User: The target is ribosomal protein L7Ae/L30e/S12e/Gadd45 domain-containing protein, from the Terrabacteria group.
Target sequence: MNRNKVLGDLGLARRANKLILGEIAAWELMKKGKAILAFLASDAGKNTSKRLVDKSTTYQVRLIRDFTAVELEQAVGLANIKVIALADAQFAQLLIQAIDE
Starting binder, a nanobody numbered sequentially along its chain: QVQLVETGGGLVQAGGSLRLSCVASGGTFSRLNMGWFRQAPGKERDFVAGIQAGDGRTYYQDSVKGRFTISRDNAKNTVYLQMNSLKPEDTAVYYCKAAEVDKDGVNLYGIVWGRGTLVTVSS

In silico complex, binder last:
Amino acid sequence: MNRNKVLGDLGLARRANKLILGEIAAWELMKKGKAILAFLASDAGKNTSKRLVDKSTTYQVRLIRDFTAVELEQAVGLANIKVIALADAQFAQLLIQAIDE
Amino acid sequence: QVQLVETGGGLVQAGGSLRLSCVASGGTFSRLNMGWFRQAPGKERDFVAGIQAGDGRTYYQDSVKGRFTISRDNAKNTVYLQMNSLKPEDTAVYYCKAAEVDKDGVNLYGIVWGRGTLVTVSS
């Protein structure tokens, strides 16, 4: 995994308005089969983590848990970010390539 | 790498039954979480049913509980969706979806979709 490239590409996706932010919005995309990739802060609370892991498993969405809330927040330039989802195929592929490095 | 082929769609009268099959190739089937989504004409795609690798835990959308059953046969690399008591509202293209589970059983990756099979339920 190229961590700096993942965080940089999240920033690009944020500026392009391609990030879906928050647990509820991410869950709705997963239920519709639109979520290609999601991020859950590695230090999210146990209940939030359990719900997101269960939902991503149920709806078969790849979940990345390698980044703290602070790392995600700094990458996207927003506060209180624990869950990020992507439905955009091009940005999701860009991120997956950096994740799989 | 993983490829999915759905079969078993067709035309059926309301109250009838169909069994959909999804055959997976190119991977370790026992590590695949599998599921079905459907897209009715003019509607967004929506989750129908899923079955986990490992413990075989199943999940269903509320509107299909008690009528649909998802199952897997690891020897045949196949997931089934048994659809009973079909209604016109069940008319949709049904898509199989798979995701690999890593060796720790925690992370999903290698997400793939099948091409879909059409189910038409006439009244």
Every structure and every outcome discussed here is computed; nobody has measured how tightly any of these designs binds.

User: Take the starting design as the parent. The first design carries p.Asn33Thr in CDR1, p.Gln52Leu in CDR2, and p.Leu108Ile and p.Tyr109Arg in CDR3. Would these leave the binder binding the target any differently from the parent?

Model: Yes, more weakly, by prediction, so the parent stays. Thr33 gains a backbone hydrogen bond to the target's Gln60, and Leu52 still packs against Thr57, as Gln52 did. Ile108 keeps Gln60 and Val61, trades Thr57 for Arg62, and adds a backbone hydrogen bond to Arg62. Tyr109 had packed on Arg62; Arg109 makes only slight contact with it and with Asp100. Like charges at Arg109 and Arg62 may contribute to the decline.

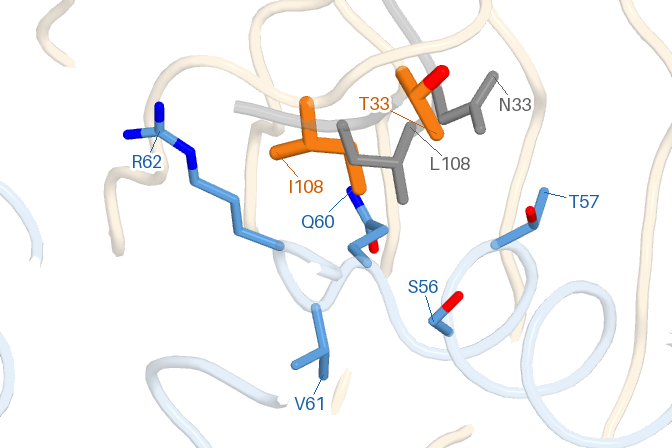
Close-up of p.Asn33Thr and p.Leu108Ile, with the old side chains in gray, the new ones in orange and target residues including Thr57, Gln60 and Arg62 in blue. The close-ups each come from a single predicted structure, whose polar contacts are dashed; the description keeps to bonds found in a majority of the models.

User: Next, p.Gly35Asn in CDR1, p.Tyr59Phe in CDR2, and p.Ala99Leu and p.Leu108Ile in CDR3. Is this variant better, worse, or the same as the parent for binding the target?

Model: Worse, and by a large predicted margin; the parent is unchanged. In the parent, Gly35 lightly touches the target's Gln60, Tyr59 packs on Thr58, Ala99 packs on Gln60, and Leu108 covers Thr57, Gln60 and Val61. The variant's modelled position is too uncertain to read new contacts. One possible reason is crowding, since Gly35 and Ala99 both give way to larger residues, but the four substitutions can't be separated.

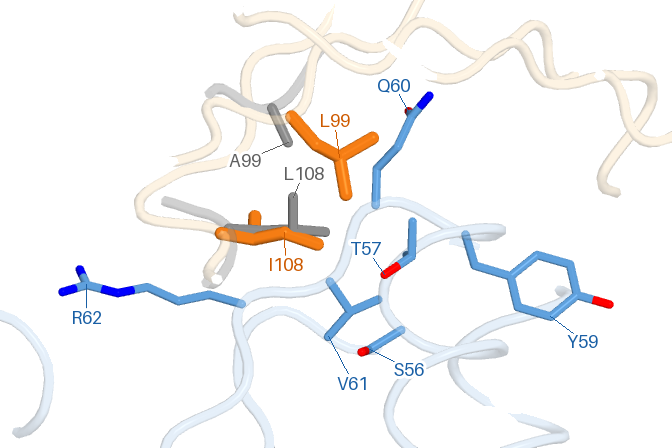
Close-up of p.Ala99Leu and p.Leu108Ile, laid onto the earlier design's pose, near the target's Thr57, Gln60 and Val61.

User: What about p.Asn33Arg and p.Gly35His in CDR1, p.Tyr59Asn in CDR2 and p.Leu108Gly in CDR3? Is this design a weaker or stronger partner for the target?

Model: Weaker, it appears, and the predicted drop is large, so the parent holds. Asn33 starts with only slight contact to the target's Thr57 and Gln60, and Gly35 with slight contact to Gln60. Tyr59 rests on Thr58, while Leu108 packs on Thr57, Gln60 and Val61. No replacement contact can be read reliably. Glycine at 108 has no side chain with which to rebuild leucine's packing, which may be part of the problem.

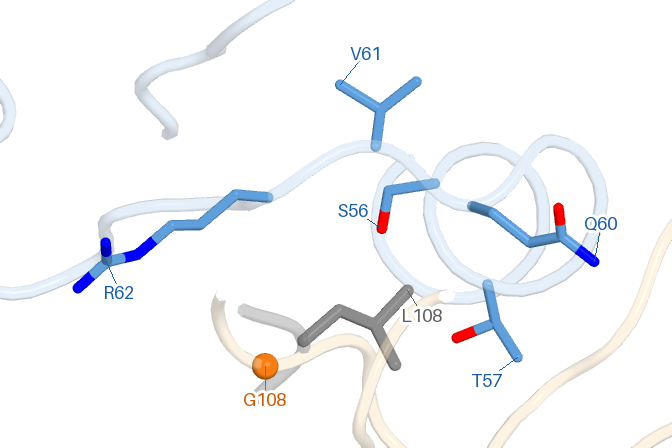
Close-up of p.Leu108Gly, laid onto the earlier design's pose, near the target's Thr57, Gln60 and Val61.

User: Now p.Asn33His in CDR1, with p.Lys97Arg, p.Asn107Ser and p.Leu108Asn in CDR3. Gain, loss, or neutral with respect to binding?

Model: Loss, a large one by prediction, and the parent remains in place. Lys97 is a busy residue there: its side chain hydrogen-bonds to the backbone of the target's Tyr59 and Gln60 and also packs on Gln60. Asn33 and Asn107 contribute little, the latter only grazing Leu63. The model doesn't settle on where the new side chains go. Polar Asn108 is probably a poor substitute for leucine against Val61, though the others may matter too.

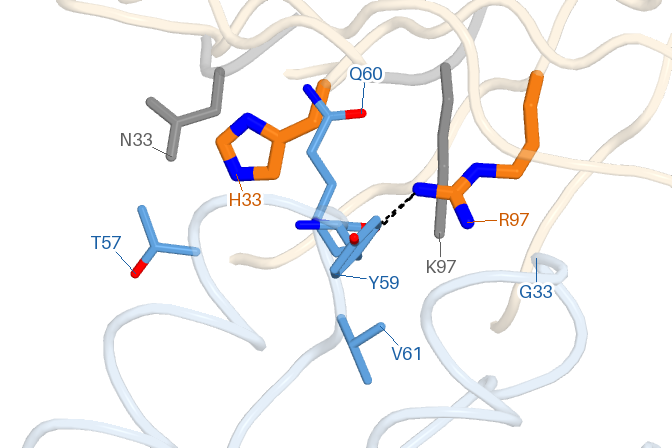
Close-up of p.Asn33His and p.Lys97Arg near the target's Thr57, Tyr59 and Gln60.

User: If we introduced p.Asn33Phe in CDR1 together with p.Lys97Phe, p.Ala98Pro and p.Leu108Ile in CDR3, should we expect the binder to improve?

Model: No, expect a steep decline, according to the predictions; the parent carries on. Ala98 has only slight contact with the target's Gln60, so the larger stakes are at Lys97, with its hydrogen bonds to the backbone of Tyr59 and Gln60, and at Leu108, with its packing on Thr57, Gln60 and Val61. The new arrangement is unresolved. Phenylalanine's side chain cannot make lysine's hydrogen bonds, a likely cost, but not one isolated here.

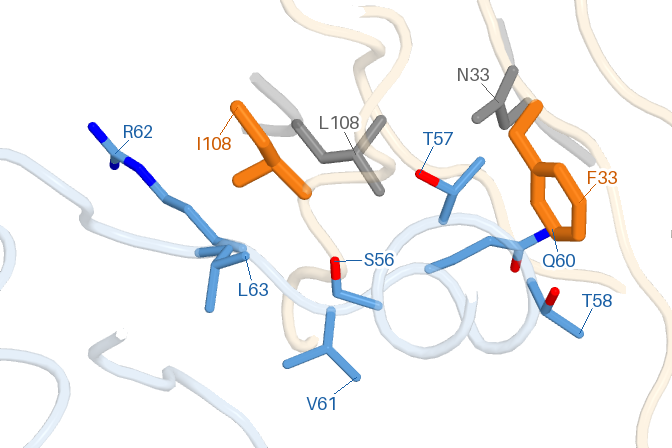
Close-up of p.Asn33Phe and p.Leu108Ile, laid onto the earlier design's pose, near the target's Thr57, Gln60 and Arg62.

User: Consider p.Gly35Arg in CDR1, p.Tyr59Leu in CDR2 and p.Ile111Val in CDR3. Would they leave the binder binding any differently from the parent?

Model: Yes, far more weakly, by prediction, and the parent is kept. Gly35 sits lightly against the target's Gln60, Tyr59 packs on Thr58, and Ile111 packs on Val61. What replaces those contacts is not defined with any confidence. Valine is a modest change from isoleucine; arginine in place of glycine is a drastic one, adding both bulk and charge, and may be the harder one to accommodate.

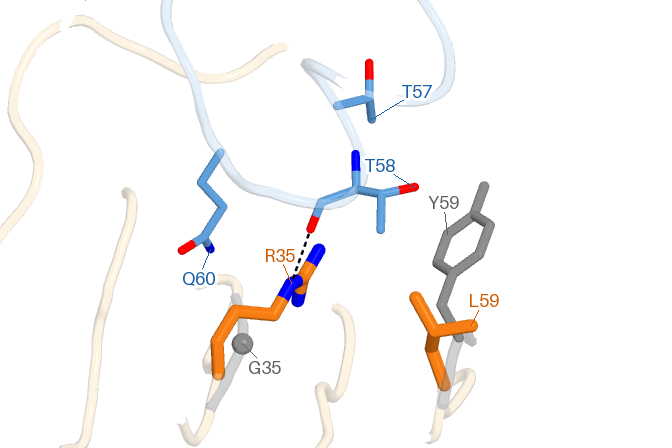
Close-up of p.Gly35Arg and p.Tyr59Leu near the target's Thr57, Thr58 and Gln60.

User: Then p.Gly35Leu in CDR1, with p.Leu108Gln and p.Tyr109Val in CDR3. Better, worse, or the same as the parent?

Model: Worse, with a large predicted loss, so the parent does not change. Before the substitutions, Leu108 packs on the target's Thr57, Gln60 and Val61, Tyr109 lies against Arg62, and Gly35 just reaches Gln60. Afterwards the placement is too doubtful to list contacts. Gln108 puts a polar group where a greasy one had met Val61, a plausible weakness, although the other two substitutions can't be cleared.

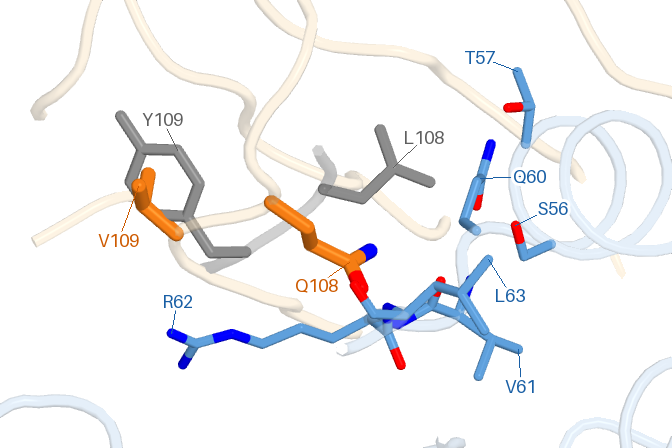
Close-up of p.Leu108Gln and p.Tyr109Val, laid onto the earlier design's pose, near the target's Gln60, Val61 and Arg62.

User: Next come p.Asn33Thr and p.Met34Asn in CDR1, and p.Lys97His and p.Leu108Ser in CDR3. Is this design a weaker or stronger partner for the target?

Model: Weaker, it appears, again by a wide predicted margin; the parent stands. Met34 bonds to the target's Gln60 through its backbone, so the methionine side chain isn't what makes that contact. Lys97 does use its side chain, reaching the backbone of Tyr59 and Gln60, and Leu108 packs on Thr57, Gln60 and Val61. The variant's own contacts are unclear. Ser108 is small and polar, so it probably can't restore leucine's packing.

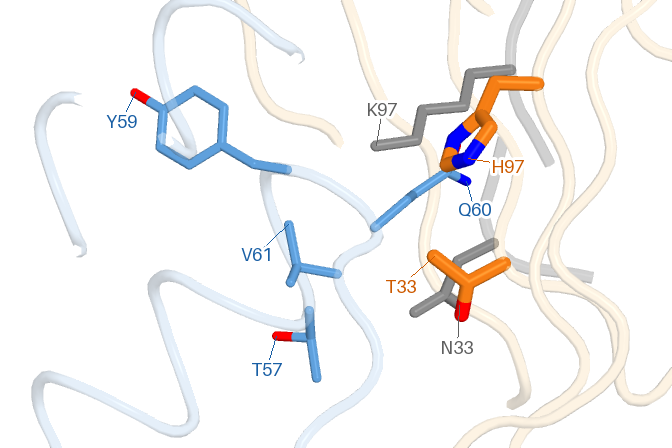
Close-up of p.Asn33Thr and p.Lys97His near the target's Thr57, Tyr59 and Gln60.

User: How would you label p.Gly54Asp in CDR2 with p.Asn107Trp, p.Leu108Gly and p.Tyr109Phe in CDR3: gain, loss, or neutral?

Model: Loss, and a large one as modelled, leaving the parent where it was. Gly54 has no lasting contact with the target, and Asn107 only brushes Leu63. Leu108 packs on Thr57, Gln60 and Val61, and Tyr109 on Arg62. The new interface can't be read with confidence. Removing the side chain at 108 while placing a bulky tryptophan next door may upset this part of the loop, but the shares are unknown.

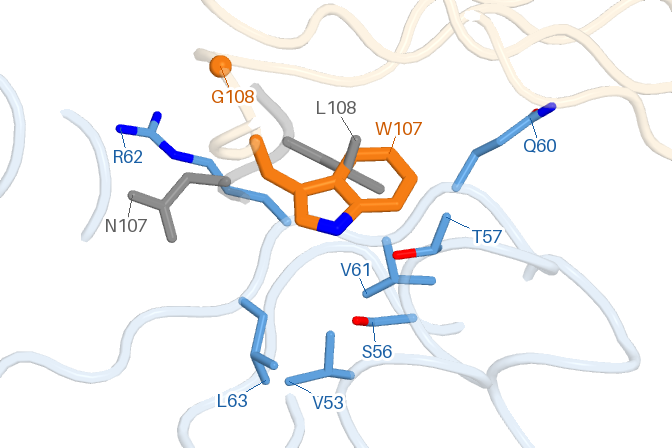
Close-up of p.Asn107Trp and p.Leu108Gly, laid onto the earlier design's pose, near the target's Val53, Val61 and Leu63.

User: Should we expect an improvement from p.Asn33Phe in CDR1, p.Tyr59Gln in CDR2, and p.Ala98Asn and p.Leu108Ile in CDR3?

Model: No, expect a marked decline, on the predictions, with the parent retained. Tyr59 packs on the target's Thr58 and Leu108 on Thr57, Gln60 and Val61, while Asn33 and Ala98 touch the surface only lightly. The model gives no dependable view of their replacements. Glutamine at 59 swaps an aromatic ring for a polar chain, which may weaken the packing on Thr58, but nothing isolates that effect.

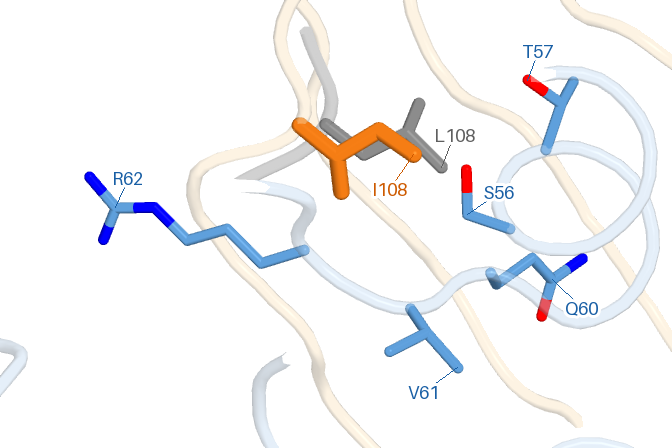
Close-up of p.Leu108Ile, laid onto the earlier design's pose, near the target's Thr57, Gln60 and Arg62.

User: And p.Gly35Arg in CDR1, p.Tyr59Ser in CDR2 and p.Leu108Tyr in CDR3? Would the binder bind any differently from the parent?

Model: Yes, much more weakly, by prediction, so the parent persists. The parent has Tyr59 on the target's Thr58, Leu108 on Thr57, Gln60 and Val61, and Gly35 close to Gln60. The variant's contacts are left unsettled. All three substitutions change size sharply: arginine and tyrosine are larger than what they replace, and serine is much smaller. That mismatch may explain the fall, without showing which residue matters most.

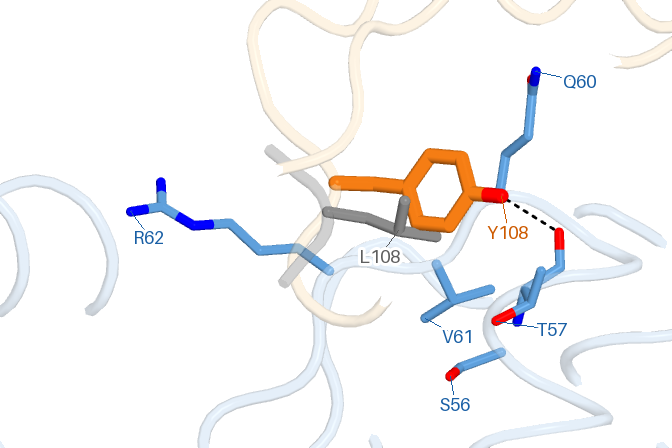
Close-up of p.Leu108Tyr near the target's Thr57, Gln60 and Val61.

User: Now four CDR3 substitutions together: p.Val106Leu, p.Asn107Val, p.Leu108Ile and p.Ile111Asn. Better, worse, or the same as the parent?

Model: Better, by prediction, and this design becomes the new parent. Asn107 had only grazed the target's Leu63; Val107 packs on Gln60, Val61 and Arg62. Ile108 gives up leucine's packing but makes a backbone hydrogen bond to Arg62. Asn111 moves from Val61 to Ile36, and Leu106 lightly touches Val53. Elsewhere, Glu44 adds a salt bridge to Lys32, while Tyr109 loses Arg62. Nonpolar Val107 may take over the packing on Val61, though the gain belongs to the set.

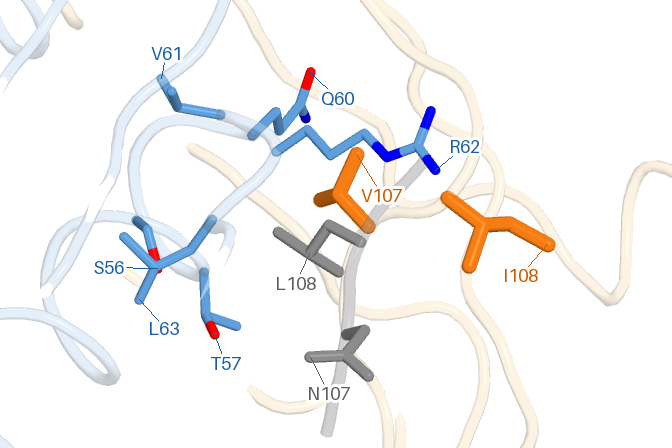
Close-up of p.Asn107Val and p.Leu108Ile near the target's Gln60, Val61 and Arg62.

User: From that new parent, try p.Asn33Lys in CDR1 with p.Ile108Ser and p.Asn111Arg in CDR3. Is it a weaker or stronger partner?

Model: Weaker, it appears, and by a lot in the predictions; the parent is not replaced. Lys33 keeps the backbone hydrogen bond to the target's Gln60 and adds packing on it, and Arg111 still packs on Ile36. But Ser108 loses the backbone bond to Arg62, and Met34 loses its own to Gln60. Two added positive charges may also sit badly beside a surface rich in lysine and arginine.

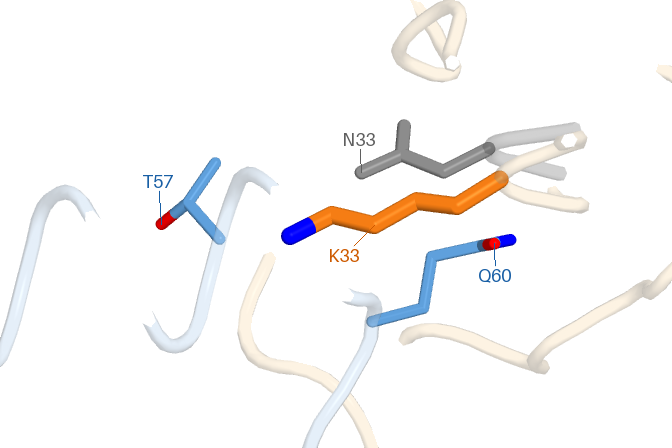
Close-up of p.Asn33Lys near the target's Thr57 and Gln60.

User: Next, three CDR2 substitutions: p.Gly54Leu, p.Arg57Lys and p.Tyr59Ile. Gain, loss, or neutral?

Model: Gain, as predicted, and this design takes over as the parent. The direct contacts hardly explain it. Positions 54 and 57 have no steady contact with the target before or after, and Ile59 packs on Thr58 just as Tyr59 did. The one listed change lies elsewhere: Ala98 in CDR3 now makes a backbone hydrogen bond to Gln60. At least isoleucine seems an adequate nonpolar partner for Thr58.

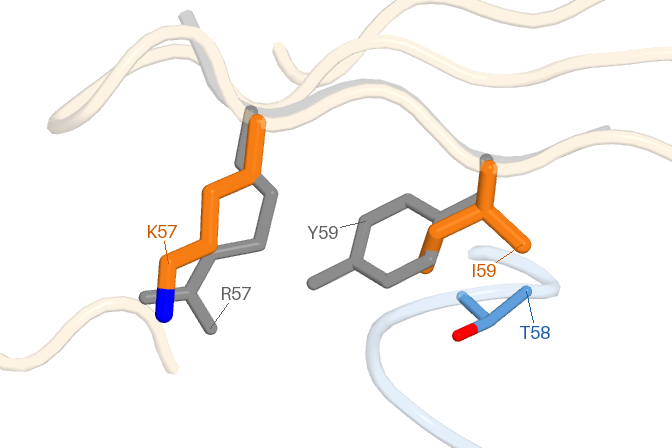
Close-up of p.Arg57Lys and p.Tyr59Ile near the target's Thr58.

User: With that parent, should we expect improvement from p.Gly35Asp in CDR1 and p.Ala98Leu, p.Gly105Ala and p.Ile108Val in CDR3?

Model: No, expect a large decline, by prediction, and no change of parent. Ala98 and Ile108 hold backbone hydrogen bonds to the target's Gln60 and Arg62, while Gly35 and Gly105 lightly touch Gln60 and Thr57. None of the new contacts is reliably placed. Valine closely resembles isoleucine; the added bulk at 35 and 98 looks more disruptive, though this is only an inference from size.

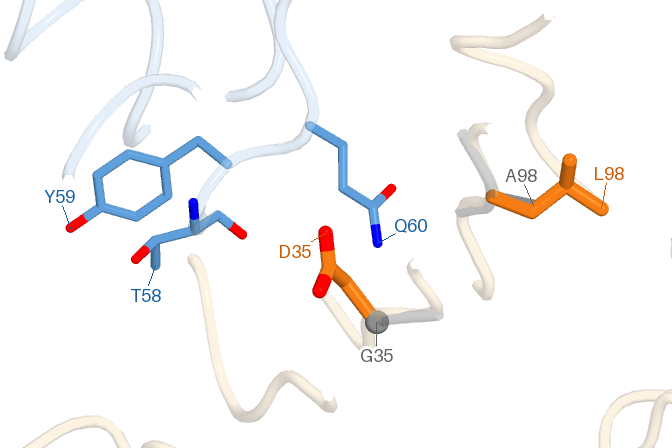
Close-up of p.Gly35Asp and p.Ala98Leu, laid onto the earlier design's pose, near the target's Thr58, Tyr59 and Gln60.

User: Would p.Lys97Leu, p.Ala99Glu, p.Leu106Phe and p.Val107Phe, all in CDR3, leave the binder binding any differently?

Model: Yes, far more weakly, the predictions say, so the parent is kept. Lys97 bonds through its side chain to the backbone of the target's Tyr59, and through its own backbone to Gln60. Ala99 packs on Gln60, and Val107 on Gln60, Val61 and Arg62; Leu106 only skims Val53. The replacements have no trustworthy placement. Leucine cannot supply lysine's side-chain hydrogen bond, one probable loss among several.

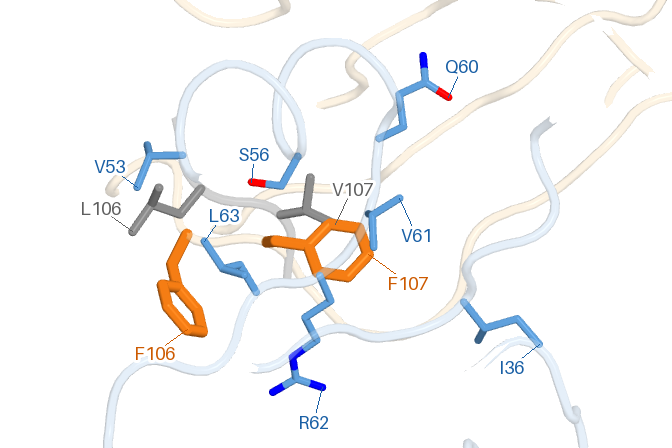
Close-up of p.Leu106Phe and p.Val107Phe, laid onto the earlier design's pose, near the target's Val53, Gln60 and Val61.

User: And p.Gly35Arg in CDR1 with p.Ala98Gly, p.Gly105His and p.Asn111Ile in CDR3? Better, worse, or the same?

Model: Worse, by a large predicted margin, and the parent survives. Arg35 actually gains contacts: its side chain hydrogen-bonds to the backbone of the target's Thr57 and Thr58 and packs on Gln60. Against that, Gly98 loses the backbone bond to Gln60, and Ile111 leaves Ile36 for a faint touch on Gln60. His105 stays as marginal as Gly105. The losses at 98 and 111 may outweigh what arginine adds.

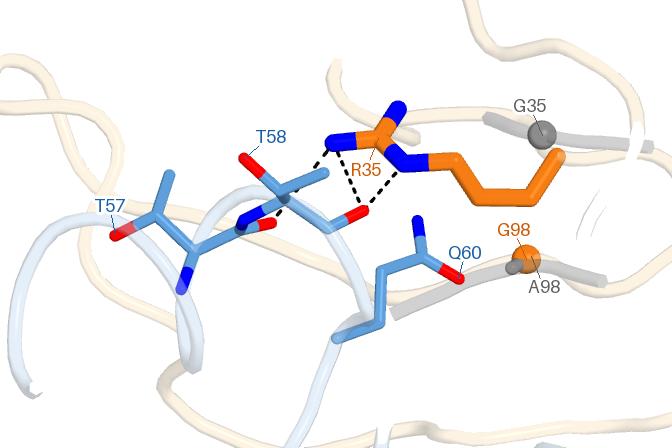
Close-up of p.Gly35Arg and p.Ala98Gly near the target's Thr57, Thr58 and Gln60.

User: Now p.Asn33Arg in CDR1 with p.Leu106Ile and p.Val107Ile in CDR3. Is this a weaker or stronger partner than the parent?

Model: Weaker, it appears from the predictions, so the parent is retained. Arg33 keeps its backbone bond to the target's Gln60, adds a side-chain hydrogen bond to the backbone of Thr57, and packs on both residues. Ile107 preserves valine's contacts, and Gly35 gains a backbone bond to Gln60. Ala98 loses its own, and Ile106 drops the slight touch on Val53. These contacts do not clearly account for the decline.

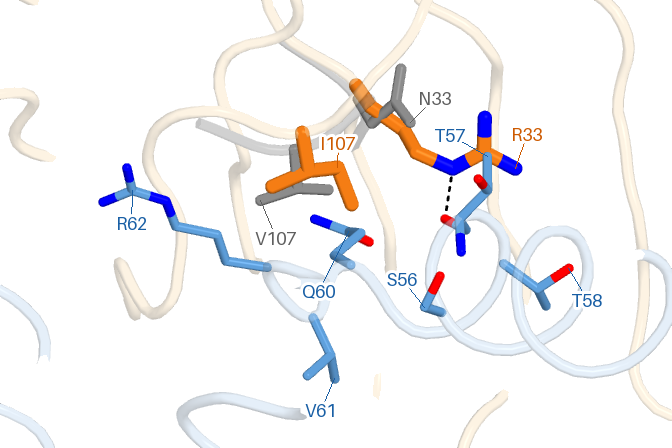
Close-up of p.Asn33Arg and p.Val107Ile near the target's Thr57, Gln60 and Arg62.

User: Which design finishes as the overall best?

Model: The one with p.Gly54Leu, p.Arg57Lys and p.Tyr59Ile added to p.Val106Leu, p.Asn107Val, p.Leu108Ile and p.Ile111Asn. It is predicted to be far better than the starting design, and its modelled interface is confident.
Final binder sequence: QVQLVETGGGLVQAGGSLRLSCVASGGTFSRLNMGWFRQAPGKERDFVAGIQALDGKTIYQDSVKGRFTISRDNAKNTVYLQMNSLKPEDTAVYYCKAAEVDKDGLVIYGNVWGRGTLVTVSS

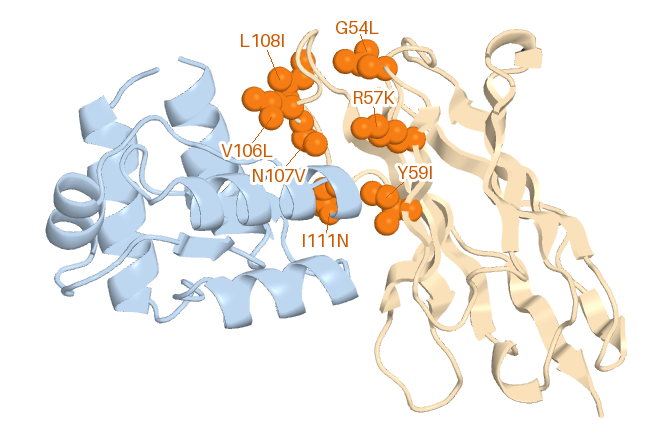
The whole final complex, with the target in pale blue, the binder in pale orange and the side chains that differ from the start as orange spheres.

User: So what does this target want from a binder?

Model: The predictions favor a CDR3 that lies along the target's Gln60, Val61 and Arg62. Lys97 is worth keeping, for its side-chain bond to the backbone of Tyr59; Arg, Phe, His and Leu there all came with large losses. Small alanines suit 98 and 99. Position 107 favors a compact nonpolar residue such as valine, and 108 favors isoleucine, though isoleucine also appears in losing sets and so isn't sufficient. Gly, Asn, Gln, Ser and Tyr at 108 appear only in large declines. Asn111, against Ile36, belongs to the best design.

In CDR1, keep Asn33 and Gly35: every set that changed either one was predicted to be worse, even when arginine gained contacts. In CDR2, isoleucine at 59 serves against Thr58, while polar Asn, Gln and Ser appear only in losing sets.

The framework matters too. Glu44 pairs with the target's Lys32 and Lys34, Arg45 bonds through its side chain to the backbone of Gly33, Phe37 and Trp113 pack around Gly33, and Phe47 bonds backbone to backbone with Lys31. Be wary of extra positive charge facing this basic surface, bulk at 35, and polar residues at 108. Most substitutions were tested together, so these are leanings for single positions, not proofs.